User: The target is a DUF6894 family protein from Methylobacteriaceae.

Target sequence: MSRYFFDINDGNLLRDEVGRDLEGGEIMRAEALQVAASLMQAEAGDAKETAFVLTVRNETGGECLRIRLVCQVEDFPAHSA

Starting nanobody, numbered sequentially: EVQLVESGGGLVQTGGSLRLSCTASGSDLRLRYMGWYRQVPGTQYELVAGIMYYVLPQYEDSVKGRFTISRDNAKNTLYLQMNSLKPEDTGMYYCAGRQRGESDLSWGQGTQVTVSS

The two are predicted to dock like this:
């Protein structure tokens, strides 16, 4: 069990000051991916695209994992009808 | 810009329960963080519980097991179920939220919780 901090940056950093106690390795990775997926789902109201970086830090400030997510939307010119 | 309005505070006996609500209104209600804070006059604000990224609950150690935070994203409403209340839980409870792209928290006006012996 260690404490991990989940930061999100999409041009503005939202720093996690509380953190969560997790087992490291695959459990921490799975939690980070679930957080990223939940954030993308909640942000799905944008008309064009979403991009962010989720960074997991350990108790000493070391970066353990970085997840970069990008959702891009391309419209075709004849689509608007 | 977002407005946060708390409700549900009141006077309750030790061991009782209260449920706080906080409704967000305004433009762009994508609040990546919402949380409850409390203050006893003359002291600093204390985080009680928060939800990061719409789904990640976090609790101050002193309330774990007694308080449950939840969020209804469709209604833009944050809840705090407070059980097994103690006189030490007395204080002004504030709802706070951070919009996508904002660096500062937006704060509500607060709701008073008083727990009598």
């Amino acid at each position: 069990m260690s404490r991990y901090f989940f930061d999100i940056n999409d041009g503005n950093l939202l720093r996690d000051e509380v953190g969560r106690d997790l087992e490291g390795g695959e459990i921490m990775r799975a939690e980070a991916l679930q957080v990223a997926a939940s954030l993308m789902q909640a942000e799905a109201g944008d008309a064009k695209e979403t991009a962010f970086v989720l960074t997991v830090r350990n108790e000493t400030g070391g970066e353990c994992l970085r997840i970069r997510l990008v959702c891009q939307v391309e419209d075709f010119p004849a689509h608007s009808a | 810009e977002v407005q946060l309005v708390e409700s549900g505070g009141g006077l309750v006996q030790t061991g009782g329960s209260l449920r706080l609500s906080c409704t967000a209104s305004g433009s762009d209600l994508r609040l990546r963080y919402m949380g409850w804070y409390r203050q006893v006059p003359g002291t600093q604000y204390e985080l009680v519980a928060g939800i990061m990224y719409y789904v990640l609950p976090q609790y101050e150690d002193s309330v774990k097991g007694r308080f449950t935070i939840s969020r209804d994203n469709a209604k833009n409403t944050l809840y705090l179920q407070m059980n097994s209340l103690k006189p030490e839980d007395t204080g002004m409870y504030y709802c706070a939220g951070r919009q996508r792209g904002e660096s500062d928290l937006s704060w509500g006006q607060g709701t008073q919780v008083t727990v009598s012996s």

All structures and binding changes here are computed predictions, unconfirmed by measurement.

What do the nanobody replacements R30N and Y54Q do?

Model: In CDR1, R30 forms a salt bridge with target D46; in CDR2, Y54 lies against target L39 and A42 and hydrogen-bonds to E43. The variant ranks worse, so the start remains the working design. No reliable pose emerges, but losing a charge pair and an aromatic ring together may be the cost.

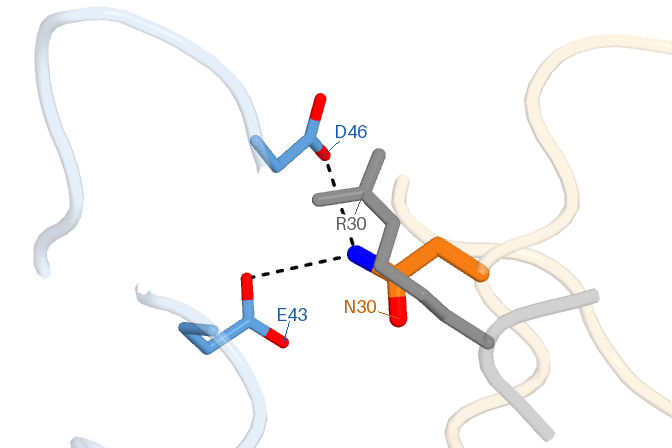
R30N near target E43 and D46, with the old side chain gray, the new one orange and target residues blue. These views use one predicted model apiece and draw its polar contacts as dashes; the text goes by what most predictions agree on, which may be fewer bonds.

User: What about L56Q with R98Q?

Model: L56 in CDR2 contacts target R20 and V35, while R98 in CDR3 meets target L14 and hydrogen-bonds to the L13 backbone. Predicted affinity is lower. The new contacts are uncertain, though glutamine may be too polar for the surface around V35.

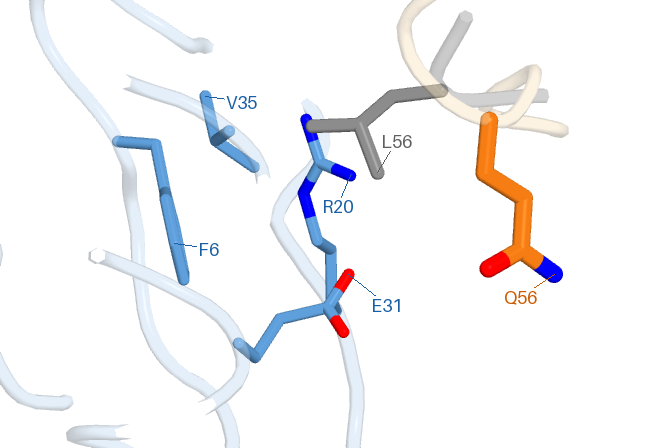
L56Q beside target F6, R20 and V35.

User: And R32I, M52R, Y54Q and R98W together?

Model: R32 in CDR1 pairs with target D10 and E43, and M52 in CDR2 rests on target L14 and D16. Y54 meets the target helix, and R98 the target's L13 and L14. This is a far poorer predicted binder, with no dependable pose to show which replacement matters.

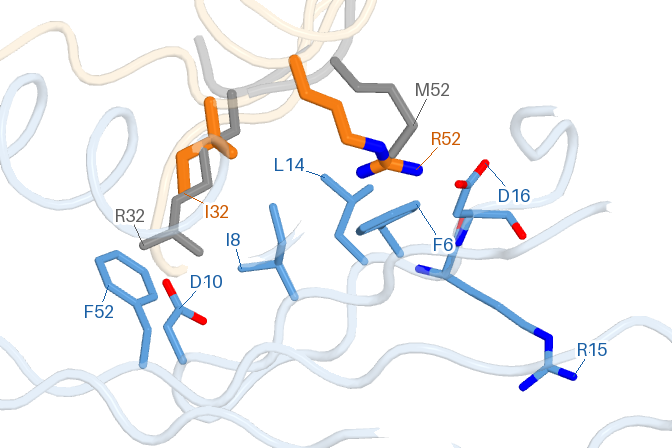
M52R and R32I near target D10, L14 and D16.

User: How do R32F and G101Q fare?

Model: R32 has those two salt bridges, and G101 in CDR3 hydrogen-bonds through its backbone to target N12. The variant ranks better and becomes the working design. F32 lies against target D10, N12 and L14, while Q101 only grazes N12. Binder Y53 gains a hydrogen bond to target E43, and R30 one to the target's A42 backbone, though Y54 and V55 lose some helix contact. Ring packing and the new bonds may outweigh the lost salt bridges.

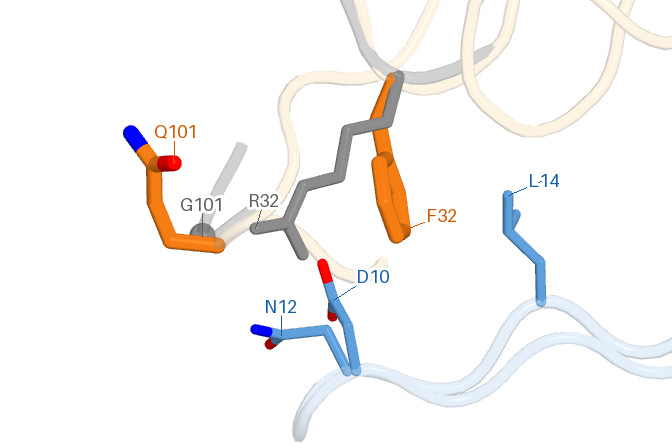
R32F and G101Q with target D10, N12 and L14, the old binder laid onto the new pose.

User: What happens with Y53F and R100L?

Model: Y53 in CDR2 contacts target I8, L14 and L39 and hydrogen-bonds to D10 and E43. R100 in CDR3 forms a salt bridge with target D10 and touches N12. The pair is predicted to destabilize the complex greatly. The pose is unresolved, but both replacements remove polar groups that the target's acids probably favor.

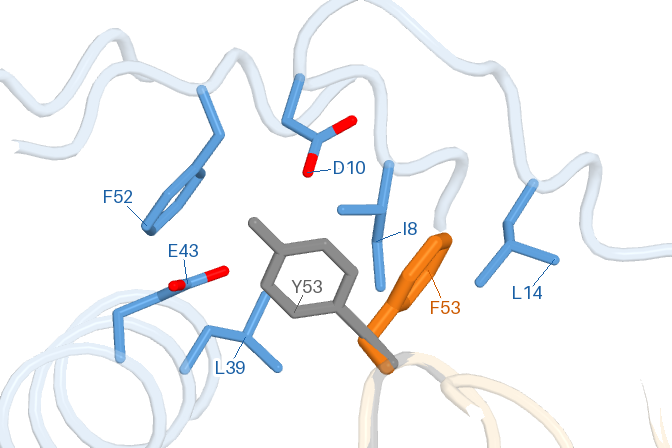
Y53F laid onto the earlier pose, near target D10, L39 and E43.

User: What about M52V, Y53S, L56F and D104G?

Model: M52 touches target L14 and D16, Y53 spans target D10 and E43, and L56 now meets only target V35. D104 in CDR3 has no stable contact. Predicted affinity is higher, and all four carry forward.

The pose shifts. V52 nestles against target I8, L14 and L39, which Y53 previously covered, and S53 keeps a hydrogen bond to target E43. F56 spreads across target F6, I8, R20 and V35, and binder Y33 reaches target L14. Smaller residues at 52 and 53 may let CDR2 settle onto this largely hydrophobic patch, although no single replacement can be credited.

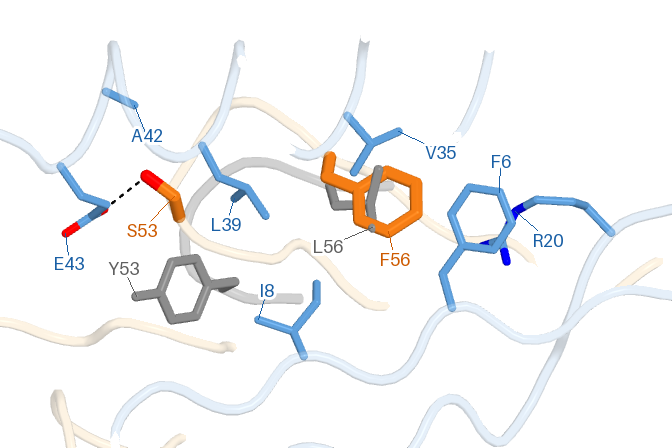
Y53S and L56F among target F6, I8, V35 and E43.

User: How about Y33R, S53G, V55A and R98Y?

Model: Y33 in CDR1 touches target L14, and S53 bonds to target E43. V55 in CDR2 sits on target S38, L39 and A42, while R98 now engages target D10 and the N12 backbone. The variant ranks far worse. It cannot be placed confidently, but reduced helix packing and lost partners for the acids are plausible causes.

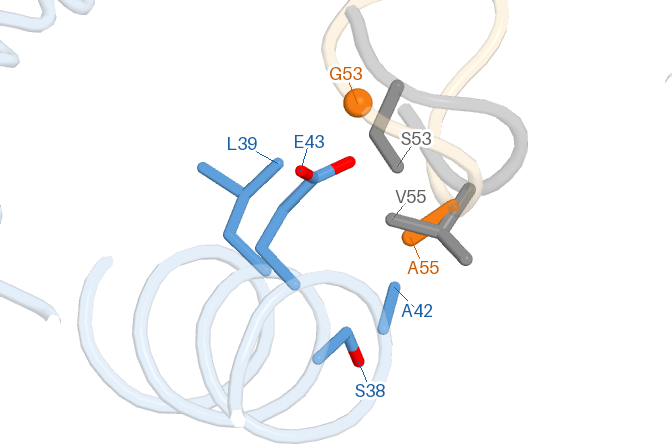
V55A and S53G laid onto the earlier pose, near target S38, L39, A42 and E43.

User: And R30E, F32L, Y33R and R98F?

Model: R30 just brushes target D46, and F32 contacts target I8, D10, E43 and F52. Y33 and R98 meet target L14 and D10, respectively. Predicted affinity is much lower, with no trustworthy pose. A less positive binder may suit this acidic site poorly.

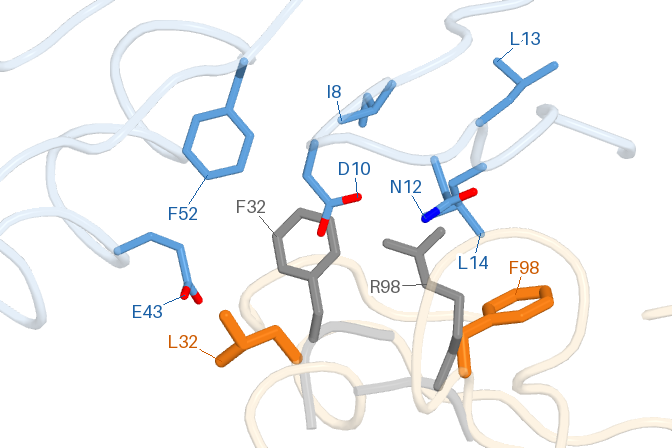
F32L and R98F laid onto the earlier pose, near target I8, D10 and N12.

User: What do V52T, Y54G, F56L and S103A do?

Model: V52 and F56 cover the hydrophobic patch around target I8, Y54 leans on target A42, and S103 in CDR3 skims target N12. The result is a much poorer predicted binder. Its geometry is uncertain, but stripping nonpolar surface from CDR2 could explain the loss.

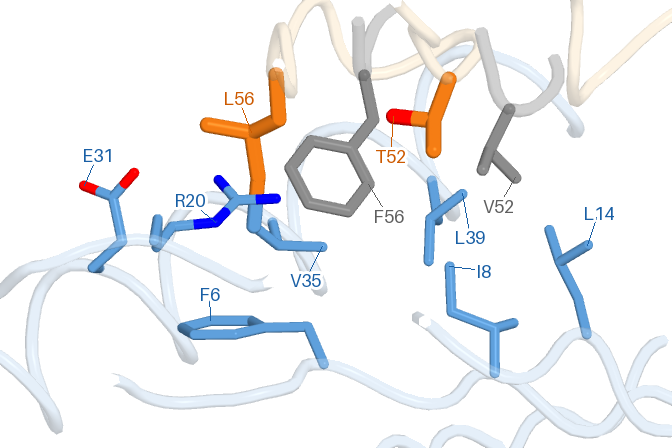
F56L and V52T with target F6, I8, L14 and V35.

User: What about R30L, F32Y, F56W and S103R?

Model: R30 and S103 scarcely reach the target, whereas F32 and F56 both pack around target I8. The set is predicted to destabilize the complex severely. Larger rings may not fit where phenylalanine does, though without a reliable pose that is conjecture.

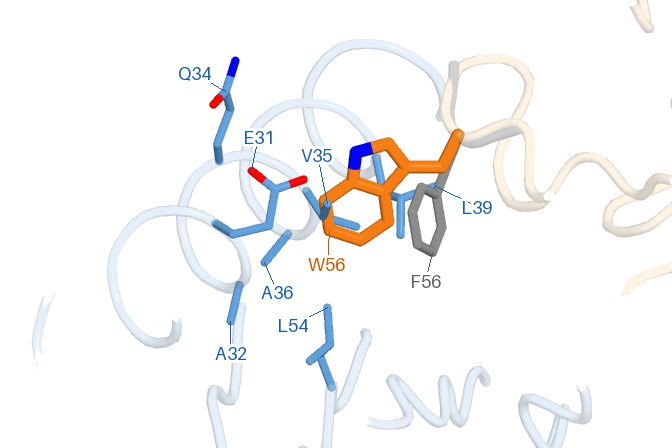
F56W laid onto the earlier pose, near target E31, V35 and L39.

User: How do Y33A and S103A compare?

Model: Y33 rests on target L14, and S103 grazes target N12. The variant ranks worse than the working design. Both alanines keep those contacts, and binder Q58 gains target D16 and V18, but Q101 loses a hydrogen bond to the target's D10 backbone. That loss, or thinner coverage of L14, may be responsible.

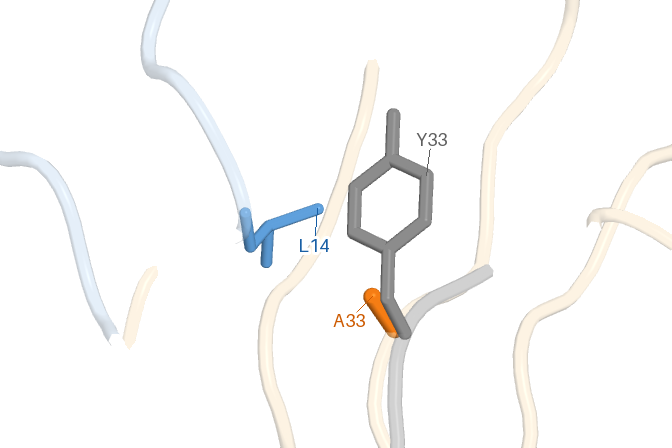
Y33A beside target L14.

User: And Y54G with F56L?

Model: Y54 contacts target A42, and F56 spans target F6, I8, R20 and V35. Predicted affinity is far lower. G54 makes no lasting contact, and L56 retains only V35, suggesting that the smaller residues leave hydrophobic surface uncovered.

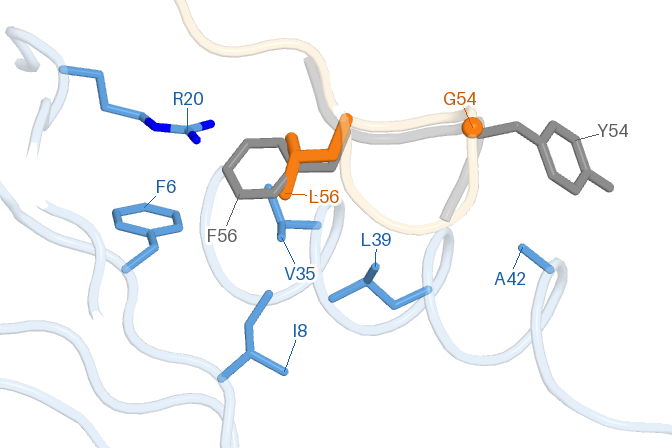
F56L and Y54G with target F6, I8, R20, V35 and A42.

User: What happens with R30T and Q101Y?

Model: R30 lightly touches target D46, while Q101 hydrogen-bonds to target D10 and N12. This is a poorer predicted binder. T30 has no steady partner. Y101 preserves the bonds made by its own backbone but loses the one to the target's D10 backbone, so glutamine's amide may matter, as may the charge of R30.

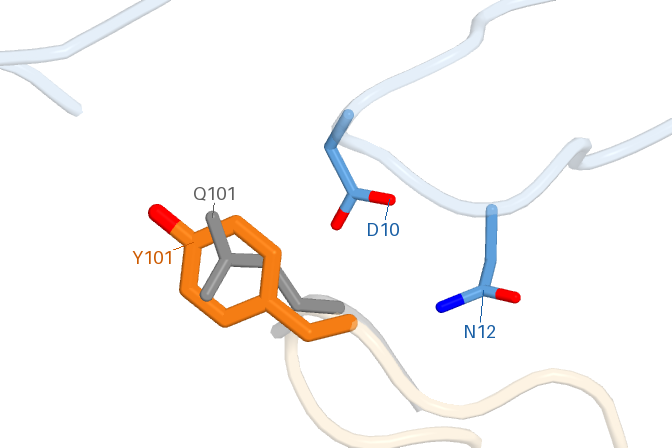
Q101Y beside target D10 and N12.

User: What if Y33A is paired with F56L?

Model: Y33 covers target L14, and F56 the patch running from target F6 to V35. The variant ranks far worse. A33 still touches L14, but L56 meets target V35 and L39 without reaching F6, I8 or R20. Since Y33A costs less when paired with S103A, losing the F56 ring probably accounts for the larger drop.

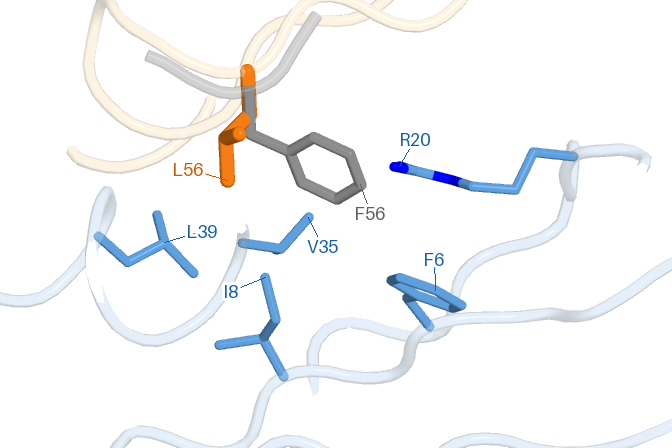
F56L among target F6, I8, R20, V35 and L39.

User: How about S103A with L105K?

Model: Both sit in CDR3, where S103 skims target N12 and L105 has no persistent contact. The pair is predicted to stabilize the complex and joins the working design. A103 still only skims N12, and K105 finds no steady partner, so the contacts do not explain the gain.

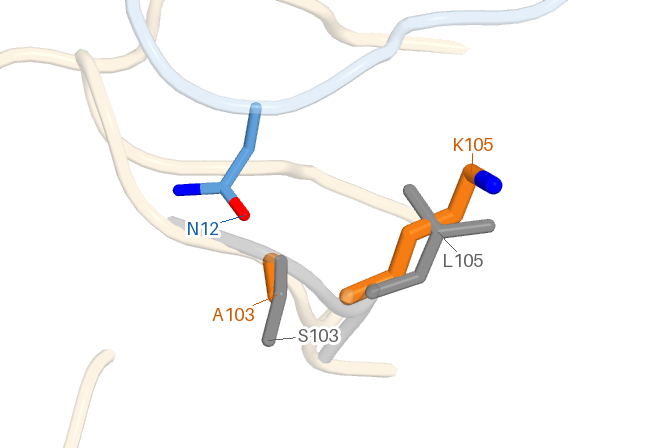
S103A and L105K with target N12.

User: And S53Q with A103S?

Model: S53 hydrogen-bonds to target E43, and A103 brushes target N12. Predicted affinity is much lower. Q53 keeps the E43 bond and adds contact with target L39 and A42, while S103 stays marginal. Glutamine may crowd the helix in this pose, but the reversal at 103 could also contribute.

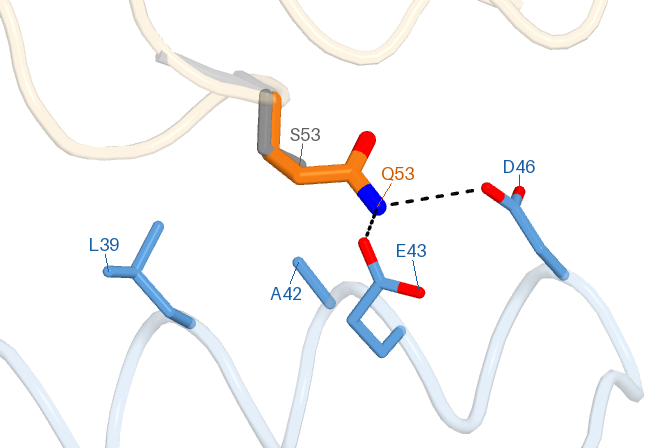
S53Q near target L39, A42 and E43.

User: What do F32S and V52Y do?

Model: F32 lies against target I8, D10 and E43, and V52 against target I8, L14 and L39. The variant ranks far worse. Y52 keeps valine's partners and adds a hydrogen bond to target D10, but S32 hardly reaches D10, and binder Q101 loses packing and a backbone bond there. The new bond apparently cannot offset the missing ring and the loosened CDR3 contact.

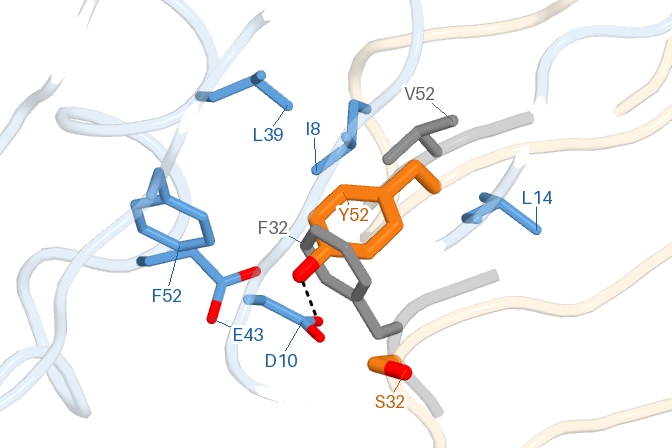
V52Y and F32S among target I8, D10, L14 and E43.

User: Which design comes out best overall?

Model: The working design carrying R32F, M52V, Y53S, L56F, G101Q, S103A, D104G and L105K, which ranks far better than the start.

Its sequence is: EVQLVESGGGLVQTGGSLRLSCTASGSDLRLFYMGWYRQVPGTQYELVAGIVSYVFPQYEDSVKGRFTISRDNAKNTLYLQMNSLKPEDTGMYYCAGRQRQEAGKSWGQGTQVTVSS

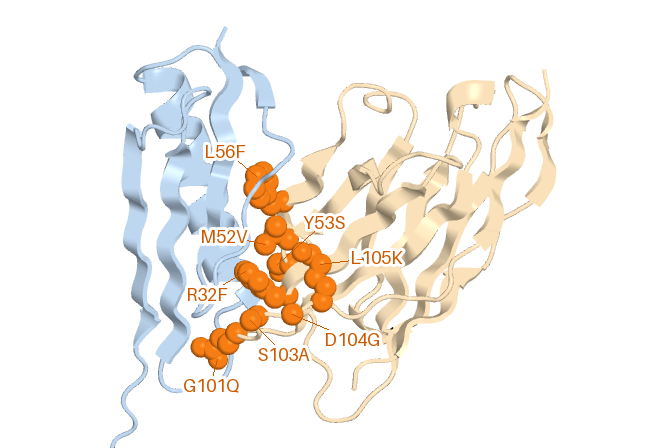
The whole final complex, target pale blue and binder pale orange, with side chains that differ from the start as orange spheres.

User: What does this target want from a binder?

Model: The predictions favor a fitted hydrophobic core bordered by partners for the target's acids. Binder F56 has the best support, covering target F6, I8, R20 and V35. F32 and a compact V52 complete the packing around target I8, Y33 covers target L14, and Y54 and V55 line the target helix. At the polar edge, a small S53 hydrogen-bonds to target E43, R98 and R100 pair with target D10, R100 also pairs with E43, and Q101 bonds to the target loop at D10 and N12.

The predictions disfavor variants that shrink the rings at binder positions 32, 33, 54 or 56, enlarge those at 32 and 56, add bulk at 52 or 53 in the final pose, or remove the CDR3 arginines. Because the replacements come in groups, each preference for a single position remains an inference.